The starting design is a 92-residue helical minibinder set against RecX, a regulatory protein from Mucispirillum, in a sequence that may cover just one domain.

Target: MASIGLSYAYKLLSMRDYFKNELYEKIEKKCGSLEAEKAVAEMEQAGCIDDERTAYNYIRAKLKSGYGPYYISNKLYLKCCYKDISYIEEVAEKEKINMEEYILKYSRRYIKKESDNPYKDYIKCINFLKNKGYAPSEVMKIIKQEDFE

Starting binder: EEDEDREREKRRFRLFLHPMERVLLAELYYAQENNGSPEEIEELKKLLERVTDAKHNGGDYEELLREIVPRYGAAFVEAAFFEFKFGDDDDE

Predicted starting complex, target first:
């Protein structure tokens, strides 16, 4: 019989993609550190852990869901697999993901025919996109305050 | 050329090798939880290592497909249908 940690690792990896540190923490929480160390080592030896490939596919998935590079970079840092903005932009190019198209799409939610305060609406748009991970300086190059008036 | 090779590698990984890996991991979990024979578990582990080796080294998956589809075809189709998932955004 496999150890409880290894059995849990099989289950987890069959259902989702995990970074090495994420897998360790999940198994440690349920099964303890010794079980986590053994299970992660065995999965690494078997070739089931590949943080570089997992990061690439994470970036692709998040970009396709409309998240911007700053959000993704911060999440990868927290997963102990940091990638800078340049790396993420390169993935977008390789995957033919048009981030400007997402920025324009989201901005339409904030452009109103009869706005009481177009400047306020513009700022709300910039803040929403900032929270999605798009830098305000880059968003402002694409979306002009005049578009809201 | 380079774009076609990159797309071919992505499809091979996404449509075949990654789903094969997930199916074999699920089968290993099931076998462990249901008192599967040591021989069955060892066979699954060896097959998993062949899949991950092909994934890492870019090898041909056709022989693996011929072994996996007859045994696990329904699970394989289901696994290939689901995209990559990342769990920590869901719970933390």
């Amino acid at each position: 019989m496999a150890s409880i940690g290894l059995s849990y690792a099989y289950k987890l990896l069959s259902m989702r993609d995990y970074f090495k540190n994420e897998l360790y923490e999940k198994i440690e929480k349920k099964c303890g550190s010794l079980e986590a160390e053994k299970a992660v080592a065995e999965m690494e030896q078997a070739g089931c852990i590949d943080d570089e490939r997992t990061a690439y596919n994470y970036i692709r998935a998040k970009l396709k869901s409309g998240y911007g590079p700053y959000y993704i970079s911060n999440k990868l840092y927290l997963k102990c697999c940091y990638k800078d903005i340049s790396y993420i932009e390169e993935v977008a190019e390789k995957e033919k993901i048009n981030m400007e198209e997402y920025i324009l799409k989201y901005s339409r939610r904030y452009i109103k025919k009869e706005s009481d305060n177009p400047y306020k609406d513009y700022i709300k748009c910039i803040n929403f996109l900032k929270n999605k991970g798009y830098a305000p300086s880059e968003v402002m190059k694409i979306i002009k305050q005049e578009d809201f008036e | 050329e380079e774009d076609e090779d990159r797309e071919r590698e992505k499809r091979r990984f996404r449509l075949f090798l990654h789903p094969m890996e997930r199916v074999l991991l699920a089968e290993l979990y099931y076998a462990q939880e249901n008192n599967g024979s040591p021989e069955e578990i060892e066979e699954l582990k060896k097959l998993l290592e062949r899949v991950t080796d092909a994934k890492h080294n870019g090898g041909d998956y056709e022989e693996l497909l011929r072994e996996i589809v007859p045994r696990y075809g329904a699970a394989f189709v289901e696994a290939a249908f689901f995209e990559f998932k990342f769990g920590d955004d869901d719970d933390e």

The binder's first helix supplies most of the interface. At one end, K10, F13 and R14 meet the target's R53, R60 and E95; farther along, L25, L28 and Y29 gather around the target's Y10. The second helix rests against target residues 42 to 48, while the end of the third helix and an acidic tail lie near the target's R16, D17 and Y58.

All structures here are computed, and each change in binding is a model's judgment of the predicted interface, not a measurement. Every round mutates the current lead, which at first is the starting design.

## Round 1: H18E/D91G

H18, in the first helix, hydrogen-bonds to the target's D17, and D91 in the tail grazes the target's K26. The pair brings a large predicted loss, with no reliable pose to inspect. A glutamate facing an aspartate could turn a hydrogen bond into repulsion, though this round cannot separate the mutations.

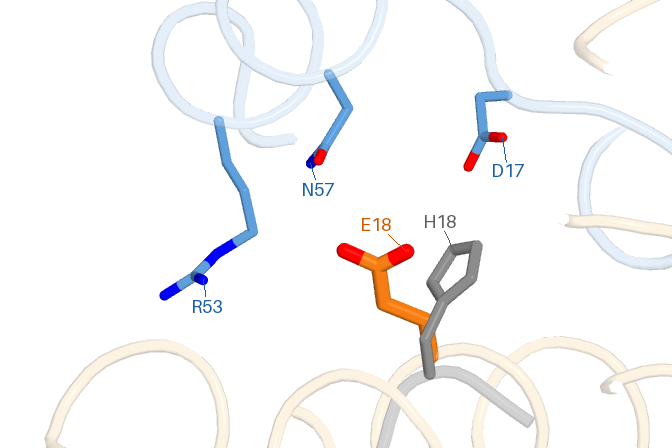
H18E overlaid on the earlier pose near the target's D17, R53 and N57, with the old side chain gray, the new one orange and target residues blue. Only one of the repeated predictions is pictured each time, with dashes for its possible hydrogen bonds; some don't hold up in repeat predictions, and the text doesn't count them.

## Round 2: L28H/E49R

L28 lies against the target's Y10, while E49 in the second helix only brushes the target's A46. This variant is predicted to be severely damaging, and the model cannot place it with confidence. Polar histidine may be a poor substitute for leucine against an aromatic ring, and the charge reversal could also contribute.

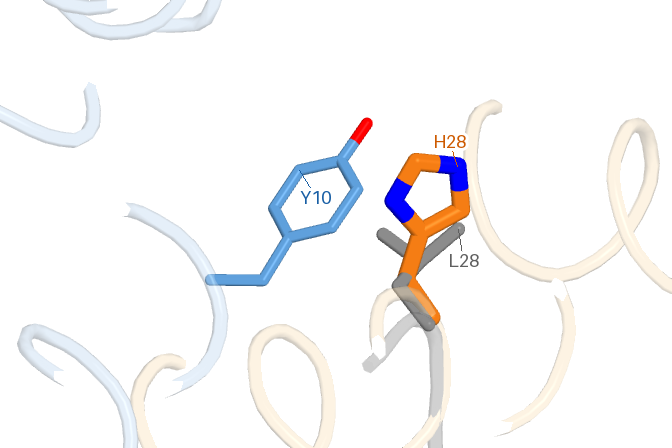
L28H overlaid on the earlier pose beside the target's Y10.

## Round 3: R14Y/R22E

R14 forms a salt bridge with the target's E95 and leans on its R60 despite their like charges. R22 touches the target's S14 and pairs with its D17. The predicted loss is large, and no dependable pose emerges. Both salt bridges become impossible, and the new glutamate would probably face the acid that the arginine attracted.

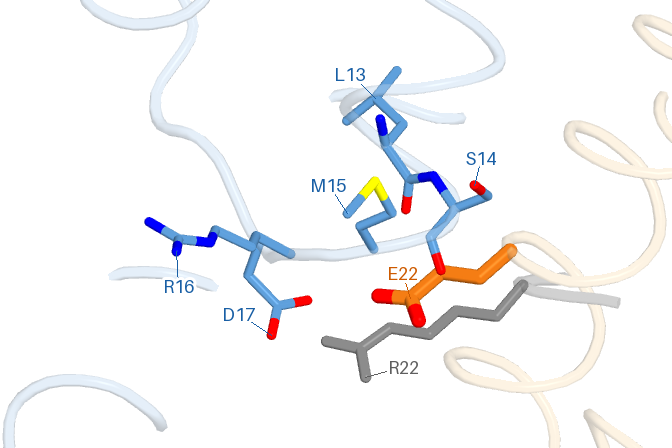
R22E overlaid on the earlier pose near target residues L13 through D17.

## Round 4: A26M/E49A

A26 in the first helix just reaches the target's S14, and E49 skims the target's A46. Together the mutations are predicted to be advantageous, and the variant becomes the current lead.

M26 now packs against the target's S14, while A49 has no lasting contact. Binder L25 also takes over from E21 in packing on the target's C48. Methionine may fill space that alanine left open, although removing the acid could matter too.

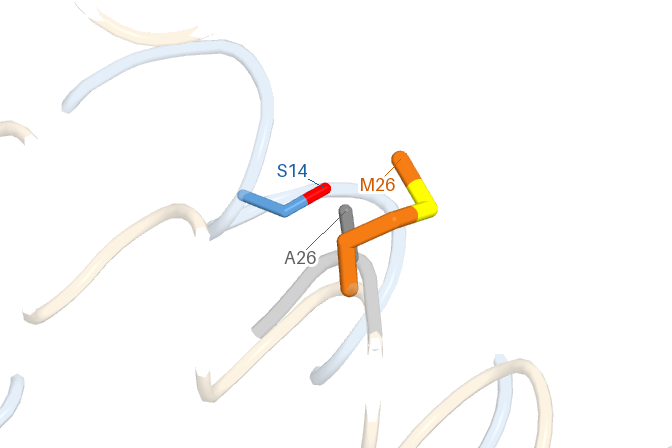
A26M beside the target's S14.

## Round 5: E21K/P70A

E21 in the first helix now lightly touches the target's G47 and C48; P70 in the third has no steady contact. A large predicted loss follows, leaving the pose uncertain. Those sparse contacts do not explain it. Lysine may be unwelcome near the target's R53, or losing proline may alter the binder's own shape.

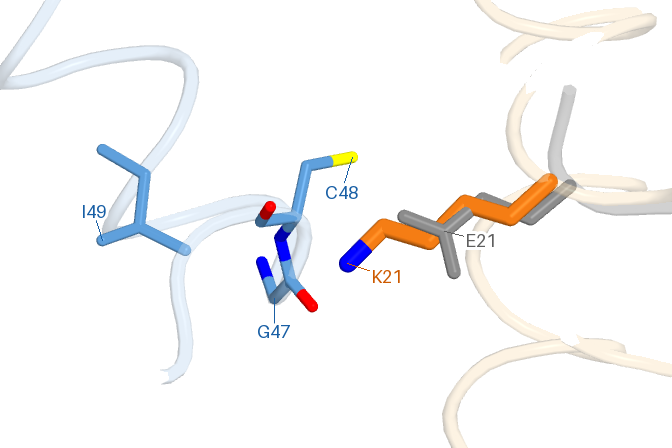
E21K overlaid on the earlier pose near the target's G47, C48 and I49.

## Round 6: Y29K/D90S

Y29 covers the target's S7, Y10 and K11. D90 in the tail forms salt bridges with the target's R16 and K79, though it also sits near the target's acidic E22. The combination is predicted to be highly damaging and yields no trustworthy pose. Plausibly, lysine trades broad ring packing for repulsion from the target's K11, while serine gives up the tail's charge pairing.

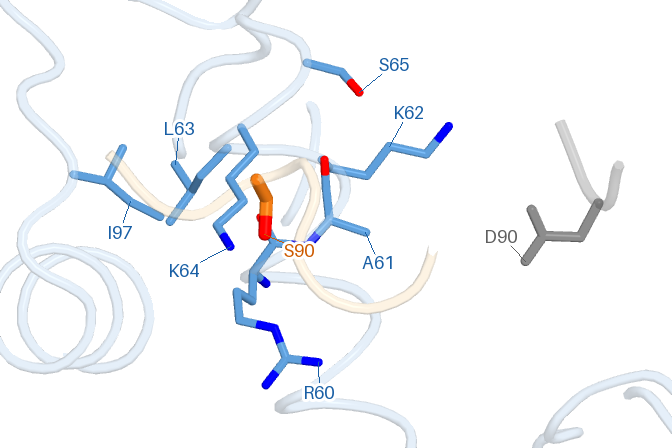
D90S overlaid on the earlier pose near target residues R60 through S65 and I97.

## Round 7: E83Q/D89Y

Neither E83 in the third helix nor D89 in the tail holds a steady contact in the current lead. Replacing them is predicted to be tolerated, with essentially no change, so the lead stays. Q83 hydrogen-bonds to the backbone of the target's S14, and Y89 rests on the target's D17. New contacts alone do not guarantee a predicted gain.

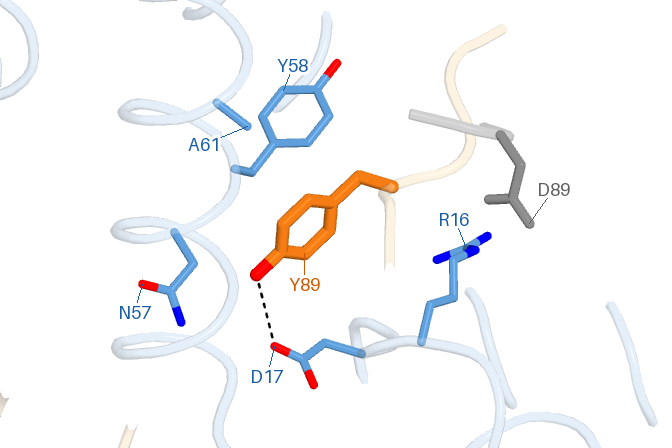
D89Y near the target's R16, D17, N57, Y58 and A61, with the old binder overlaid on the new pose.

## Round 8: K55I/D88Y

K55 in the second helix hydrogen-bonds to the backbone of the target's G47, and D88 in the tail pairs with the target's K62. The result is a predicted gain, and both mutations join the lead.

The new side chains make only glancing contact, I55 with the target's R53 and Y88 with its R16 and D17. Elsewhere, binder H56 lets go of the target's G47 and D50, but K10 gains a hydrogen bond to the target's K94 backbone and R14 re-engages its R60 and E95. The benefit may come from better seating of the first helix.

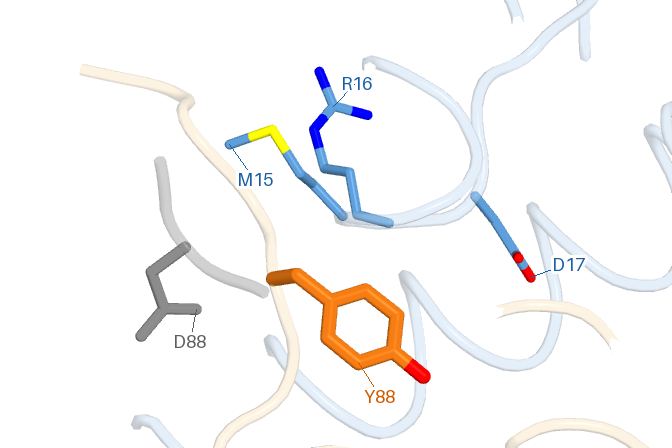
D88Y near the target's M15, R16 and D17, with the old binder overlaid on the new pose.

## Round 9: Q32V/D91G

Q32, late in the first helix, packs against the target's A2 and Y10. D91 now hydrogen-bonds to the target's Y58 and pairs with its K79. This pair is predicted to be advantageous and becomes the current lead.

V32 keeps the same partners, while G91 makes no steady contact. A compact nonpolar side chain may suit the alanine and aromatic ring, or glycine may let the tail settle differently. D91G's presence here also casts more suspicion on H18E in round 1, although the background differs.

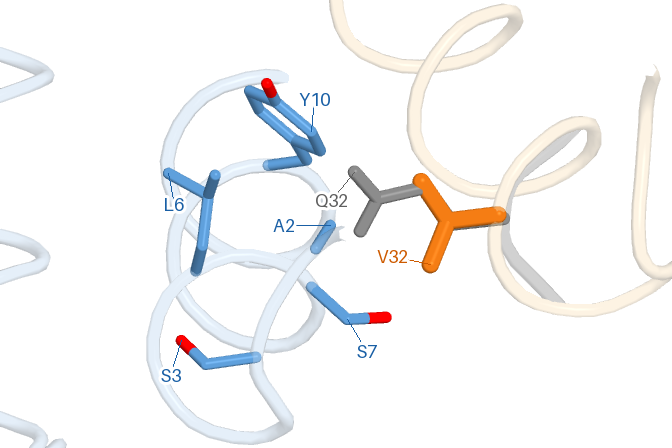
Q32V among the target's A2, S3, L6, S7 and Y10.

## Round 10: E21D/M26R

In this lead, E21 forms a salt bridge with the target's R53, and M26 only grazes the target's S14. The variant suffers a large predicted loss.

Both new residues keep those contacts, and binder E92 gains a hydrogen bond to the target's Y58. However, binder K10 loses the target's K94 and E95, and F13 comes off its R53. The shorter acid may hold its salt bridge only by pulling the helix out of position, though R26 cannot be cleared.

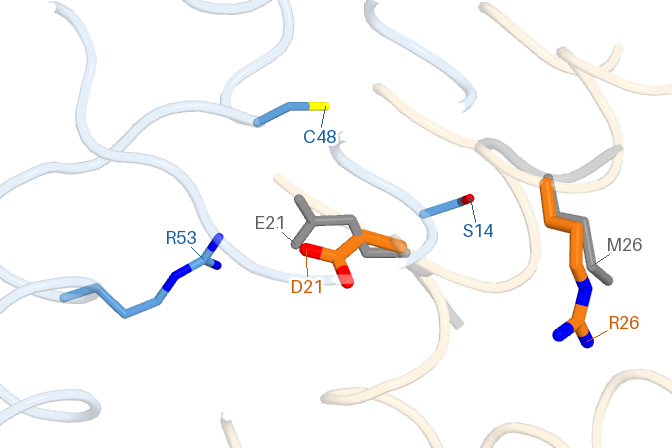
E21D and M26R with the target's S14, C48 and R53.

## Round 11: R14V/E21D

R14 lies along the target's R60 and pairs with its E95, while E21 pairs with its R53. Shortening both is predicted to be very damaging. Neither replacement keeps a steady contact, and binder K10 and F13 lose their partners again. Reach appears to matter here, and the repeated pattern points toward E21D without isolating it.

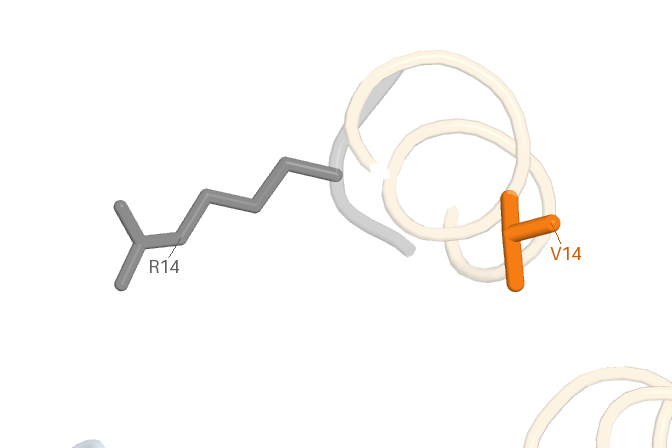
R14V with the old binder overlaid on the new pose and no target residue close enough to draw.

## Round 12: E21R/Y88W

E21 holds its salt bridge to the target's R53. Y88, now well settled in the lead, hydrogen-bonds to the target's R16 and packs against its D17, T54, N57 and Y58. The mutations give a predicted loss, milder than the previous two.

R21 switches to the target's D17. W88 still packs broadly, reaching the target's A61, but lacks tyrosine's hydroxyl and loses the hydrogen bond. Binder R14 also leaves the target's R60 and E95, so the new charge pair may come at the cost of the helix's seating.

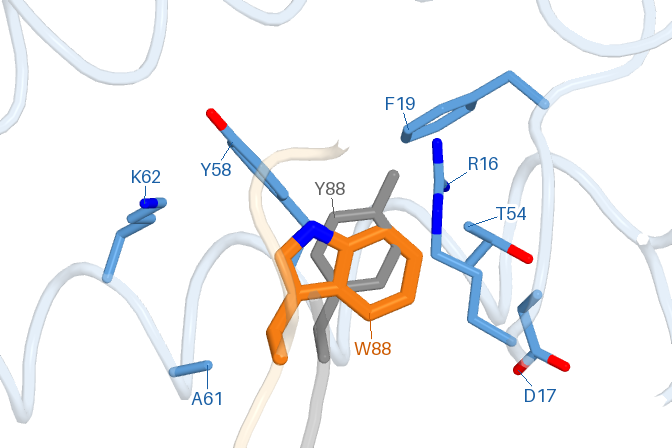
Y88W among the target's R16, D17, F19, T54, Y58, A61 and K62.

## Round 13: E7K/R14D

E7, early in the first helix, brushes the target's K94, and R14 engages its R60 and E95. Reversing both charges produces a large predicted loss. The binder adopts a different pose, with K7 out of steady contact and D14 just touching the target's N57 and R60. An acid might seem a natural partner for that arginine, but like tyrosine and valine it cannot replace the salt bridge to the target's E95.

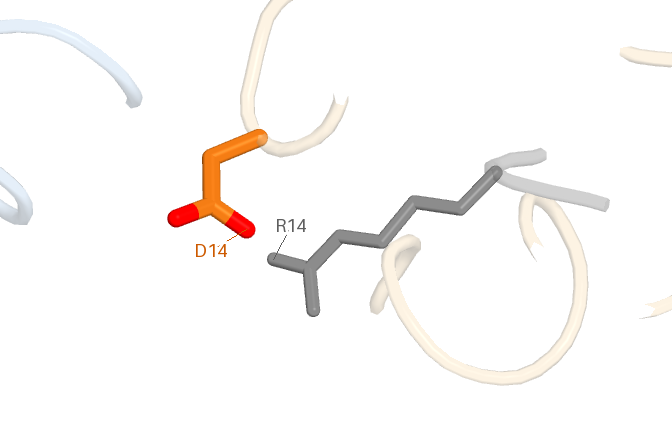
R14D with the old binder overlaid on the new pose and no target residue near enough to show.

## Round 14: F13D/L48M

F13 packs against the target's R53, and L48 in the second helix against its C48. The predicted damage is severe. The pose shifts, D13 finds no steady partner, M48 hardly reaches the cysteine, and binder K10 loses its links. An aromatic face can lie along an arginine, and a short acid seems unable to do that job despite its complementary charge.

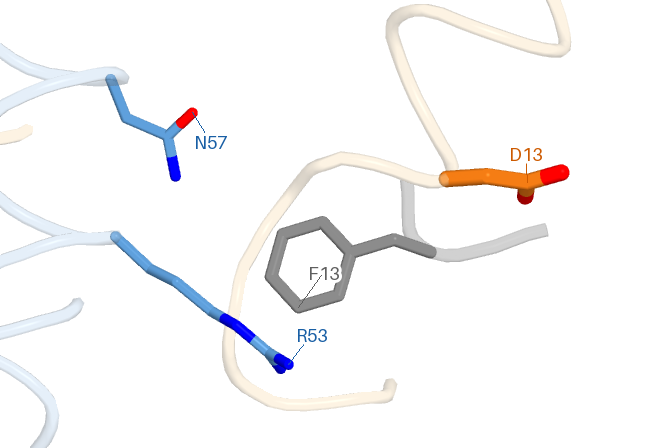
F13D near the target's R53 and N57.

## Round 15: D89Q/G91A

In the tail, D89 grazes the target's R16 and G91 has no steady contact. These mutations are predicted to be tolerated, with no real gain, and are not carried forward. Q89 stays clear of the target, while A91 touches the target's Y58. Both positions appear fairly forgiving.

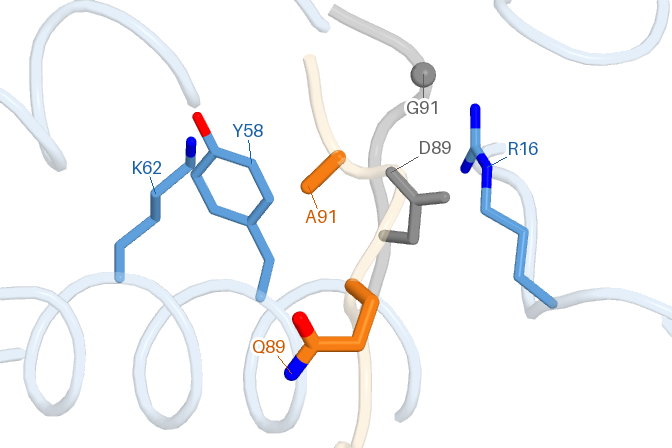
D89Q and G91A near the target's R16, Y58 and K62.

## Round 16: R6E/F13Y

R6 in the first helix just touches the target's K94, and F13 rests on its R53. The outcome is a large predicted loss. Neither new residue keeps a steady contact, the pose shifts, and binder K10 loses the target's K94 and E95. Tyrosine preserves the ring, so the site may be sensitive even to an added hydroxyl, unless the charge reversal is responsible.

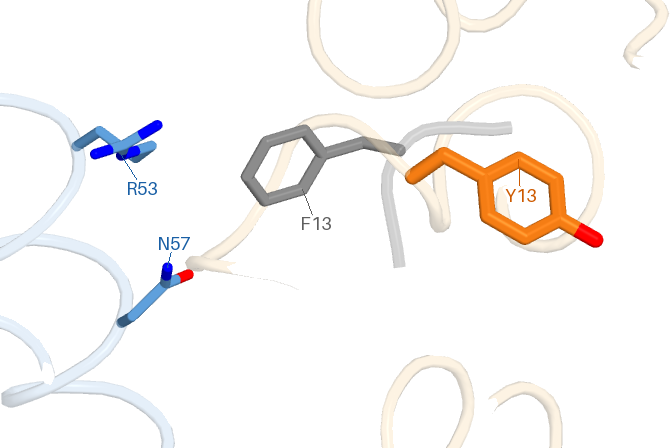
F13Y near the target's R53 and N57.

## Round 17: F13E/D90S

F13 sits against the target's R53, while D90 packs on its Y58 and pairs with its K62. This variant is predicted to be strongly damaging. Both positions lose contact, and as the pose shifts, binder K10 and H18 lose their partners too. Glutamate's extra length does not seem to make up for the ring, and serine again removes a salt bridge from the tail.

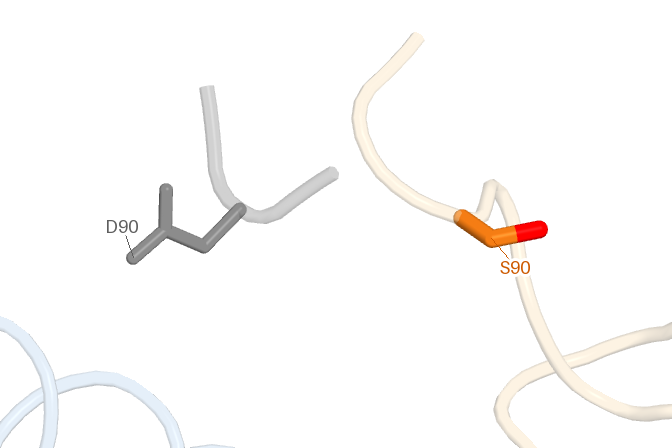
D90S with the old binder overlaid on the new pose and no target residue within drawing range.

## What the predictions favor

The best design is the lead from round 9, carrying A26M/Q32V/E49A/K55I/D88Y/D91G. It has a confidently modelled interface and a large predicted gain over the start.

Final binder: EEDEDREREKRRFRLFLHPMERVLLMELYYAVENNGSPEEIEELKKLLARVTDAIHNGGDYEELLREIVPRYGAAFVEAAFFEFKFGYDDGE

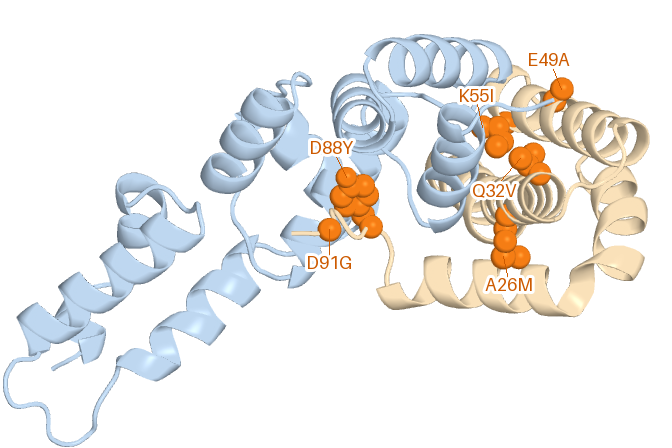
The final complex, with the target pale blue, the binder pale orange and side chains that differ from the start as orange spheres.

Because the mutations came in pairs, the lessons for single positions are inferences. The predictions favor a first helix that matches the target's charges with long side chains: K10 and R14 for the target's E95, and E21 for its R53. They also favor phenylalanine at 13 against that same arginine, and H18 as a hydrogen-bond partner for the target's D17, with R22 alongside its S14 and R16.

Around the target's Y10, they favor nonpolar and aromatic packing from L25, L28, Y29 and V32. The second helix adds L48 against the target's C48, T52 bonded to its A46 backbone and K45 paired with its E42. In the tail, the preferred arrangement has tyrosine at 88, offering both a ring and a hydroxyl, and acids at 90 and 92 for the target's K62 and K79. Binder positions 83, 89 and 91 leave room for variation.

The changes to avoid, on these predictions, are replacing F13 or R14, shortening or reversing E21, placing acids opposite the target's D17, stripping the charge from D90, and putting polar or charged residues at 28 and 29.